The target is a bacterial CdiA-CT RNase A domain-containing protein from Microcoleaceae, with this sequence: MTDFTNITPGGGLTAHESAGGHTLARHVDLTETELANRLATQITLPRASSFLNREIAEQAISDAINANQTQITNWLSGNSSRLQINHTATNPIGVTLTRGAPSTVPDHNLQILFRRDSTLRLGYYILTAYPEP

The starting binder is an antibody Fv: VH: DVQLQESGPSLVKPSQTLSLTCSVTGDSITDQDWSWIRKFPGNRLEYMGFVDEYDLGYYNPSLKSRISITRDTSKNQYYLDLNSVTTEDTATYYCANLDKGYWGQGTLVTVSA VL: DIVLTQSPATLSVTPGNSVSLSCRASQSVNNNLHWYQQKSHESPRLLIKYASQSLSGIPSRFSGSGSGTDFTLSINSVETEDFGMYFCQQFLTEPYTFGGGTKLEIK

Co-folded model of the target and the binder:
């Protein structure tokens, strides 16, 4: 998969989703109704969130990766199967619906969960990424 | 005809890691949330956490530094690891899918020197 | 943590009669409350979700009501297969918590 914007490394979120990730499916460009439906079907899930759109998601993820390169490189030289990083953006990047809340709130933070995969050029793919308040 | 069965040691020494397996038959674990709950002596239940369909763990804050919940879809199993146990971790441990209402029968784990 | 207080601790009933089981929350959980049944030597099962939503495969004699802090599980015309433990569980505020249970037994 070719990265149209080449912002998120390894071919953008589409390439990561093809490798096994689900950021686009679960956390990008979702409506408040779609977030509410997720909470209704996953009783144990305390909140659901979405980046505002794909362009913002890929930029925010790329910024997070760039800001955490040392941590990612150190993780890749080890043997742990997963890495989780966080990052704070200067502008809102998404929205969160918390169970019981009447509406979404804006998000400035994000989490990225990486899965090690030695068959990929990067040595990993993004399993999921999501914004949070 | 869905069954959840806990397995693992019944006795664990303090400071060790408690490791339990939940084996699921009659349904696939791949697209659902899978929880661990424990019942202390005196019948108090504590929700420990769950792992979602994307392998992301959600943990009770009181346990978050010690707990890991993982799964293996090829074996249709999911796991609890609780580090650095003390006698206060003595309890009956249940695996459960709260969305579907499936629960295991429970397994008693005693933490004792 | 949100405390769920179930009462009575034990309820004795003659089959055919109707009963109500109480669950009271220490603070509002809106409708984020489930009811479970556990019969002797069986796994627990989910009876009611979101305080009042019925489930496929659960007899219609089971119904739930309430919101906020006061919740009731009603069993219309108790059958012999209904004896066992019943507990409530809230899932609004982490950590999710359970009630202490009500034992339903034959009078």
């Amino acid at each position: 998969m070719t990265d149209f914007t080449n912002i998120t490394p390894g071919g953008g979120l589409t390439a990561h989703e093809s490798a096994g990730g689900h950021t686009l499916a679960r956390h990008v460009d979702l409506t408040e109704t779609e977030l509410a439906n997720r909470l209704a079907t996953q009783i144990t899930l305390p909140r659901a969130s979405s980046f505002l759109n794909r362009e913002i998601a890929e930029q925010a993820i790329s910024d997070a990766i760039n800001a955490n390169q040392t941590q990612i490189t150190n993780w890749l030289s080890g043997n742990s199967s997963r890495l989780q990083i966080n990052h704070t953006a200067t502008n809102p990047i998404g929205v969160t619906l918390t169970r019981g809340a009447p509406s979404t709130v804006p998000d400035h933070n994000l989490q990225i969960l990486f899965r090690r995969d030695s068959t990929l050029r990067l040595g990993y793919y993004i399993l999921t990424a999501y914004p949070e308040p | 005809d869905v069954q959840l069965q806990e397995s693992g040691p019944s006795l664990v020494k303090p400071s060790q890691t408690l490791s339990l397996t939940c084996s699921v038959t009659g349904d696939s674990i791949t697209d659902q949330d899978w929880s661990w709950i424990r019942k202390f002596p005196g019948n108090r239940l504590e929700y420990m956490g769950f792992v979602d369909e994307y392998d992301l763990g959600y943990y009770n804050p009181s346990l978050k530094s010690r707990i890991s919940i993982t799964r293996d879809t090829s074996k249709n199993q999911y796991y609890l690891d609780l580090n650095s146990v003390t006698t206060e971790d003595t309890a009956t441990y249940y695996c459960a899918n709260l969305d579907k209402g499936y629960w295991g029968q429970g397994t008693l784990v005693t933490v004792s020197a | 943590d949100i405390v769920l207080t179930q009462s009575p601790a034990t309820l004795s009933v003659t089959p055919g009669n109707s009963v109500s089981l109480s669950c009271r929350a220490s603070q509002s959980v809106n409708n984020n409350l489930h009811w479970y049944q556990q019969k002797s030597h069986e796994s627990p099962r989910l009876l009611i979700k979101y305080a009042s939503q019925s489930l496929s495969g659960i007899p219609s004699r089971f119904s739930g009501s309430g919101s906020g802090t006061d919740f009731t599980l009603s069993i219309n015309s108790v059958e012999t297969e209904d004896f066992g433990m019943y507990f409530c569980q809230q899932f609004l505020t982490e950590p999710y918590t359970f009630g202490g249970g009500t034992k339903l037994e034959i009078k």

The site centres on the target loop Q42–P46, which follows a helical stretch containing A40. Around it lie H22, R26 and R99, and a strand surface bearing R82, L113, R115, L127, T128 and Y130. Binder residues carry the prefix VH or VL and are numbered sequentially along each chain; unprefixed residues belong to the target. All structures and binding effects described here are computed, and none has been measured.

## Candidate 1: VL Y96F

In short, VL Y96F is predicted to bind worse than the starting design. The original tyrosine, in CDR-L3, rests against T44 and hydrogen-bonds to its backbone. Phenylalanine keeps the ring but lacks the hydroxyl, and a rigid ring with no polar anchor may suit this spot poorly. The variant cannot be placed reliably, so its contacts are unknown.

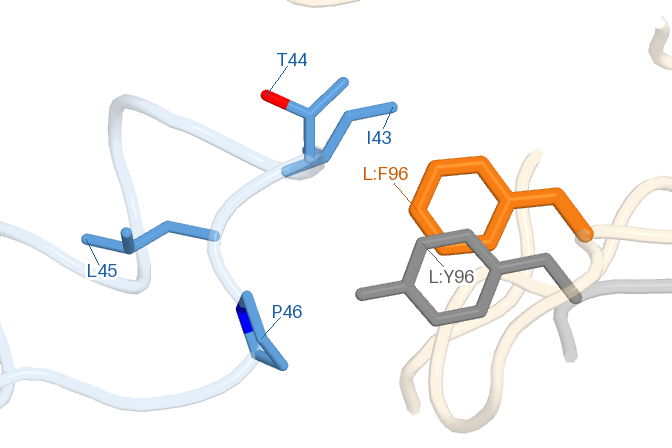
VL Y96F beside I43, T44, L45 and P46, with the old side chain gray, the new one orange and target residues blue. Each close-up shows one of several predicted models, with close polar atoms joined by dashes; the text follows the consensus of the predictions, so the two can differ.

## Candidate 2: VL E94R

VL E94R seems to leave predicted affinity intact. The CDR-L3 glutamate lies against P46 and forms a salt bridge with R47. Arginine keeps the P46 contact, gives up the bridge and hydrogen-bonds to the T44 backbone, while VH L98 shifts from T44 to I43. Gains and losses may cancel, and the starting design is retained.

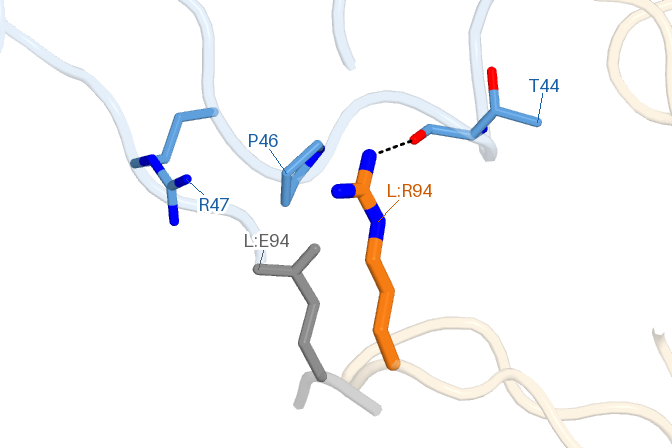
VL E94R with T44, P46 and R47.

## Candidate 3: VH D55S

The modelling suggests that VH D55S hurts binding. This CDR-H2 aspartate forms a salt bridge with R115, and its backbone hydrogen-bonds to R82. No dependable pose emerges for serine, but a short, neutral side chain cannot supply the charge pairing, which plausibly explains the decline.

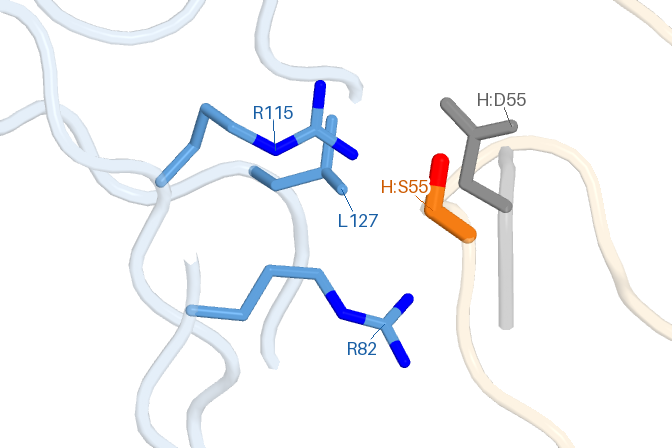
VH D55S laid onto the earlier design's pose, with R82, R115 and L127.

## Candidate 4: VH F50Y

VH F50Y counts as a loss in predicted binding. The CDR-H2 phenylalanine presses against T44 and L45. Tyrosine adds a hydroxyl that needs both room and a polar partner, and this contact may offer neither. The variant's position on the target is too uncertain to check that reading.

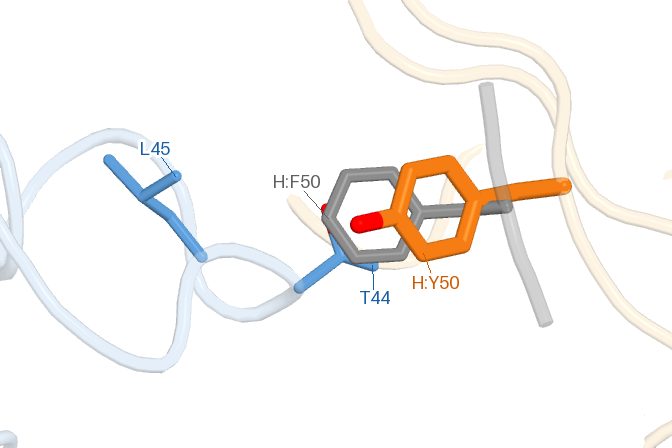
VH F50Y with T44 and L45.

## Candidate 5: VH L56N

For VH L56N, the prediction is weaker binding. The leucine, also in CDR-H2, makes a nonpolar contact with Y130. Asparagine is similar in size but polar, and so is probably a poorer partner for that aromatic surface, although no trustworthy model of the complex shows where it goes.

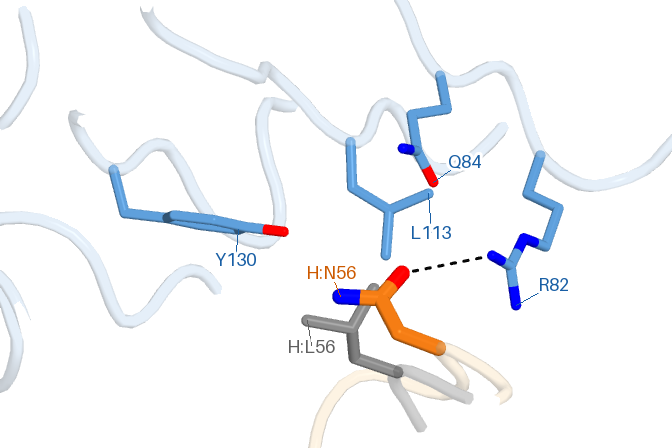
VH L56N with R82, Q84, L113 and Y130.

## Candidate 6: VL Y96R

VL Y96R appears to diminish computed affinity. It replaces the tyrosine that lies against T44 and bonds to its backbone, and the resulting pose is unresolved. Arginine can donate hydrogen bonds, but its charge may be costly to bury beside an uncharged loop. The starting design remains the best design so far.

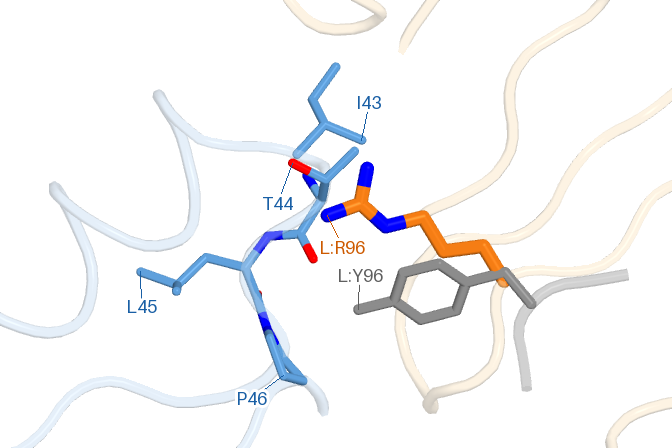
VL Y96R laid onto the earlier design's pose, with I43, T44, L45 and P46.

## Candidate 7: VL E94H

According to the calculations, VL E94H helps binding. Histidine gives up the glutamate's salt bridge to R47, keeps the P46 contact and hydrogen-bonds to the T44 backbone. Elsewhere, VL N30 gains a bond to the G100 backbone, and VH L98 meets I43 as VH D99, VL H34 and VL Y50 stop pressing against it.

Arginine made the same direct contacts without benefit, so those alone do not explain the gain. A compact, largely neutral ring may simply sit better near R47. The substitution is carried forward.

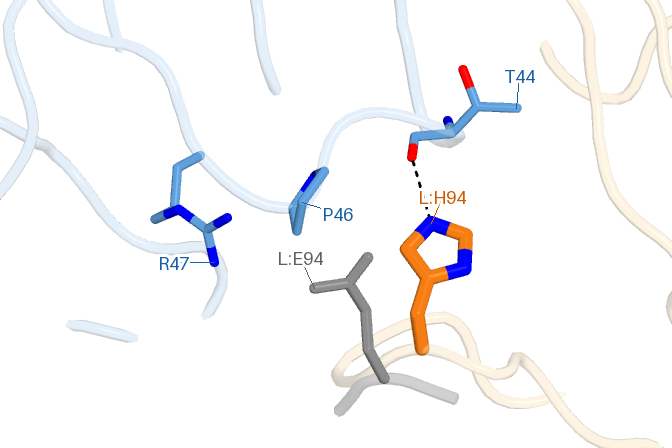
VL E94H with T44, P46 and R47.

## Candidate 8: VL Y96M

VL Y96M ranks as a gain in predicted binding. In the best design so far, the tyrosine touches I43 and T44 and hydrogen-bonds to the backbone of both. Methionine keeps only the nonpolar contact with T44, which VL H94 now also leans on, while the bonds from VL N30 to G100 and VL F91 to R99 disappear.

These contacts do not account for the improvement. A flexible, uncharged side chain may fit the loop better than a ring or a charge, though phenylalanine and arginine were tried before VL H94 was present. The methionine is kept.

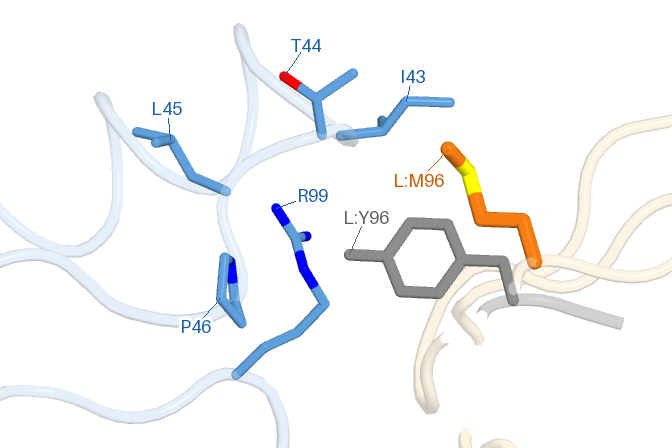
VL Y96M with I43, T44, L45, P46 and R99.

## Candidate 9: VL N30D

The upshot of VL N30D is little or no change in expected binding. Asparagine and aspartate both merely graze G100 from CDR-L1, so the added charge presumably has little to act on at this edge. The asparagine stays.

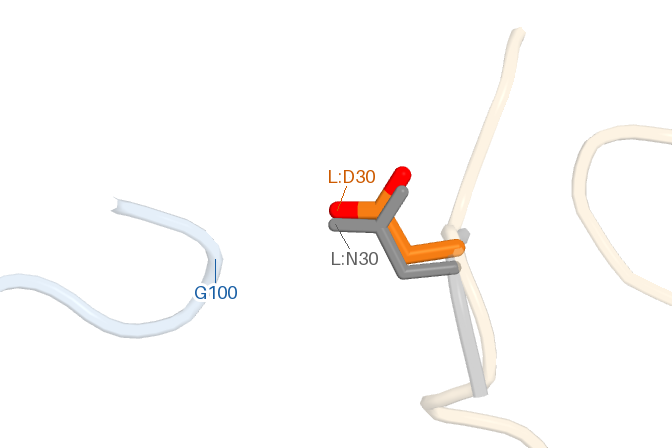
VL N30D with G100.

## Candidate 10: VH D33N

VH D33N seems to enhance modelled affinity. The CDR-H1 aspartate hydrogen-bonds to Q42 and T44; asparagine keeps the Q42 bond and still rests against T44. VH D99 now hydrogen-bonds to T44, VH F50 reaches L45 and VL Y50 regains I43, although VH Y54 loses its bond to R26.

A neutral amide may be cheaper to bury against this loop than a carboxylate, while still offering a polar partner. This becomes the best design so far.

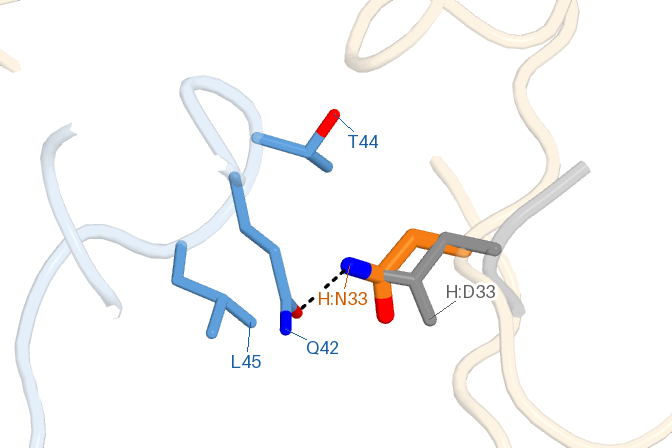
VH D33N with Q42, T44 and L45.

## Candidate 11: VH Y54D

The predictions indicate that VH Y54D favors binding. The CDR-H2 tyrosine lies against H22, L127 and T128, with a backbone hydrogen bond to R82. Aspartate loses that bond, keeps the L127 and T128 contacts and hydrogen-bonds to H22. The new bond, perhaps aided by the basic character of this region, may outweigh the lost ring. The substitution is adopted.

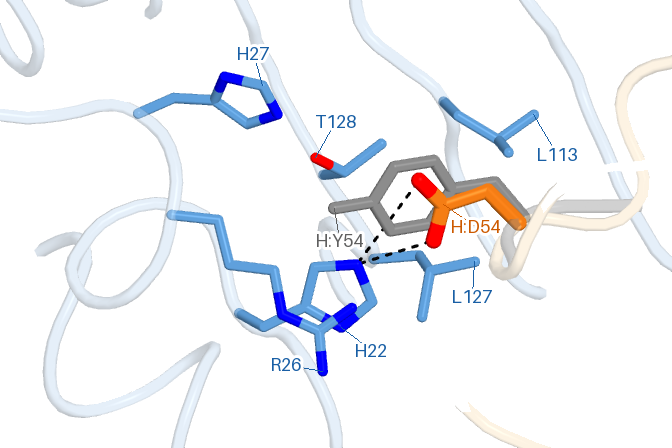
VH Y54D with H22, R26, H27, L113, L127 and T128.

## Candidate 12: VH F50E

VH F50E amounts to a large setback for predicted binding. Glutamate touches T44 and hydrogen-bonds to it, but abandons the phenylalanine's contact with L45. VH N33 switches its bond from Q42 to T44, and VH D54 leaves L127 and pairs with R26. The new polar contacts apparently cannot repay placing a charge against a partly hydrophobic surface. Together with the tyrosine result, this suggests a preference for a nonpolar side chain.

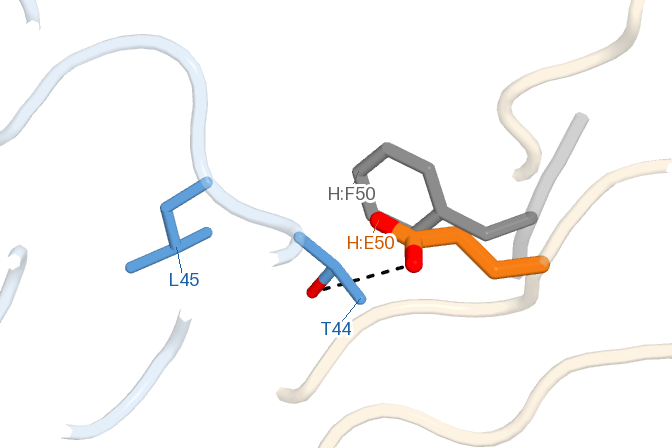
VH F50E with T44 and L45.

## Candidate 13: VH N33G

In brief, VH N33G is expected to bind far worse. Asparagine bonds to Q42 and lies against T44, whereas glycine scarcely reaches either. VH D99 also loses its hydrogen bonds to T44, and VH F50 loses L45. A salt bridge from VH D54 to R26 appears without rescuing the design. The asparagine therefore seems to support its neighbors as well as making contacts of its own.

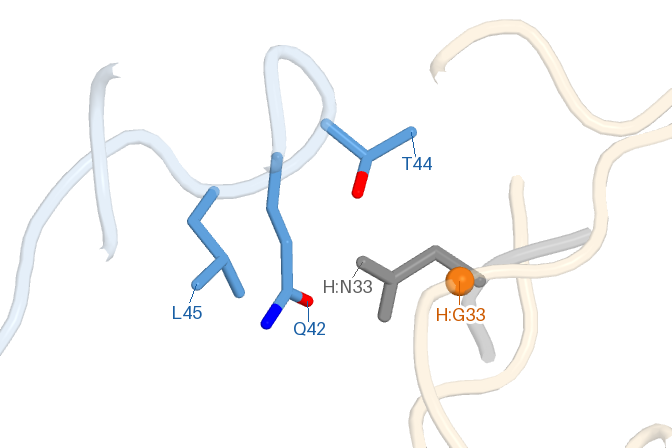
VH N33G with Q42, T44 and L45.

## Candidate 14: VH L98P

VH L98P appears to reduce predicted affinity. Proline preserves this CDR-H3 leucine's contact with I43, but VL H94 loses its bond to the T44 backbone and VL M96 separates from T44. The cost may be indirect, with proline's constrained backbone altering how the two chains meet the loop.

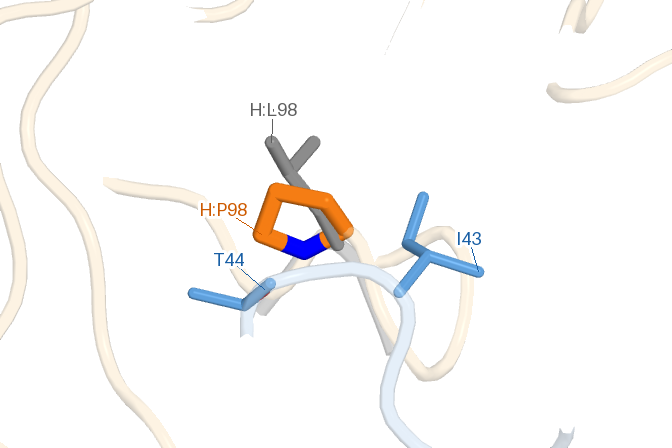
VH L98P with I43 and T44.

## Candidate 15: VL L92A

In the models, VL L92A seems to impair binding. The CDR-L3 leucine lies against R99, whereas alanine makes only glancing contact with R99 and G100. VL H34 and VL Y50 lose I43, and VL H94 loses its bond to the T44 backbone, despite new contacts such as VH F50 with P46. Leucine's bulk probably helps seat VL on the target.

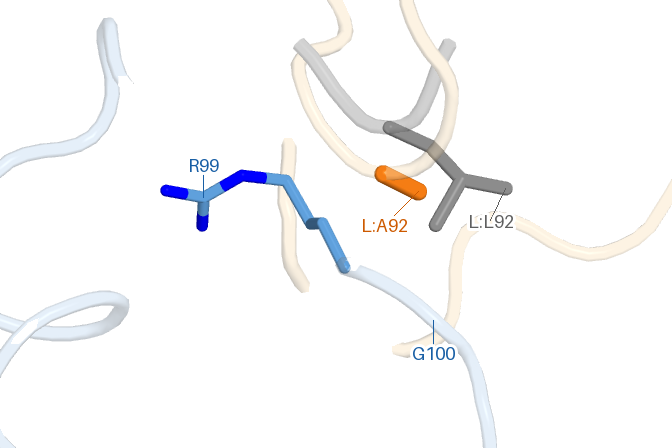
VL L92A with R99 and G100.

## Candidate 16: VL Y50F

VL Y50F can be called neutral for predicted binding. The CDR-L2 tyrosine hydrogen-bonds to the A40 backbone and touches I43. Phenylalanine cannot make that bond but lies against both residues, and VH N33 loses its bond to Q42. The hydroxyl seems dispensable when the ring remains. The tyrosine is retained.

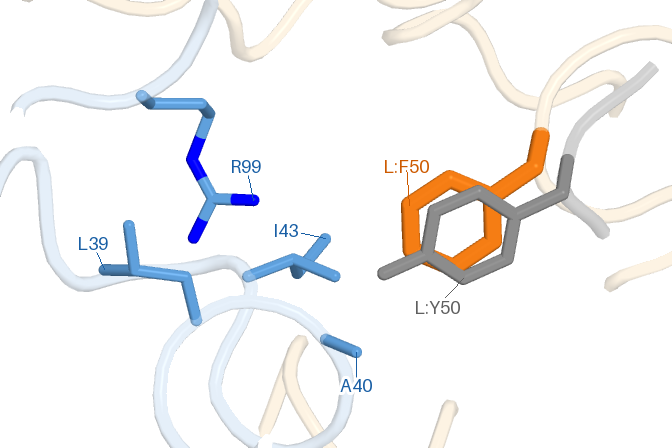
VL Y50F with L39, A40, I43 and R99.

## The resulting design

The best design overall is candidate 11, which combines VH D33N and VH Y54D with VL E94H and VL Y96M. It is predicted to bind far better than the starting design, and its interface is modelled with confidence.

Its sequence is: VH: DVQLQESGPSLVKPSQTLSLTCSVTGDSITDQNWSWIRKFPGNRLEYMGFVDEDDLGYYNPSLKSRISITRDTSKNQYYLDLNSVTTEDTATYYCANLDKGYWGQGTLVTVSA VL: DIVLTQSPATLSVTPGNSVSLSCRASQSVNNNLHWYQQKSHESPRLLIKYASQSLSGIPSRFSGSGSGTDFTLSINSVETEDFGMYFCQQFLTHPMTFGGGTKLEIK

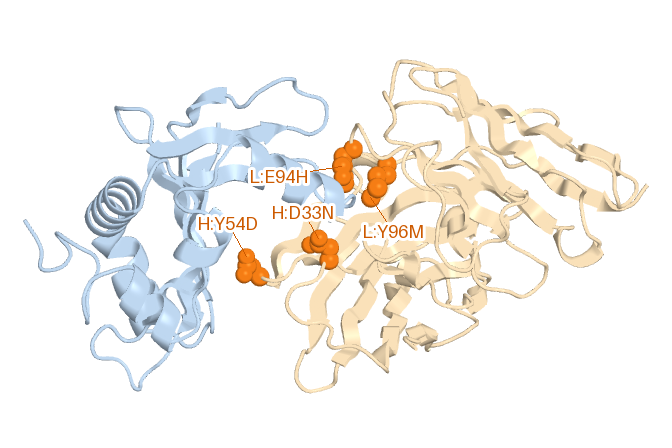
The whole final complex, with the target pale blue, the binder pale orange and side chains that differ from the start as orange spheres.

## What the target favors

The predictions favor a close, mostly uncharged fit around Q42–P46. This means an amide at VH 33, phenylalanine at VH 50, leucine at VH 98, histidine at VL 94 and flexible methionine at VL 96, with VH D99 supplying hydrogen bonds to the loop. Beside it, R99 is better served by leucine than alanine at VL 92.

Acidic side chains are favored toward the basic flank, where VH D54 bonds to H22 and VH D55 pairs with R115; VH D31 and VH E53, both untested, pair with R26. Next to these, VH 56 prefers leucine to asparagine, lying against L113 in the final model. VL 30 tolerates aspartate, and VL 50 can do without its hydroxyl.

The predictions argue most strongly against a charge at VH 50 or removal of the side chain at VH 33. They also disfavor tyrosine at VH 50, serine at VH 55, proline at VH 98, and phenylalanine or arginine at VL 96. An added hydrogen bond or salt bridge appears to be poor compensation for disturbing the fit around T44.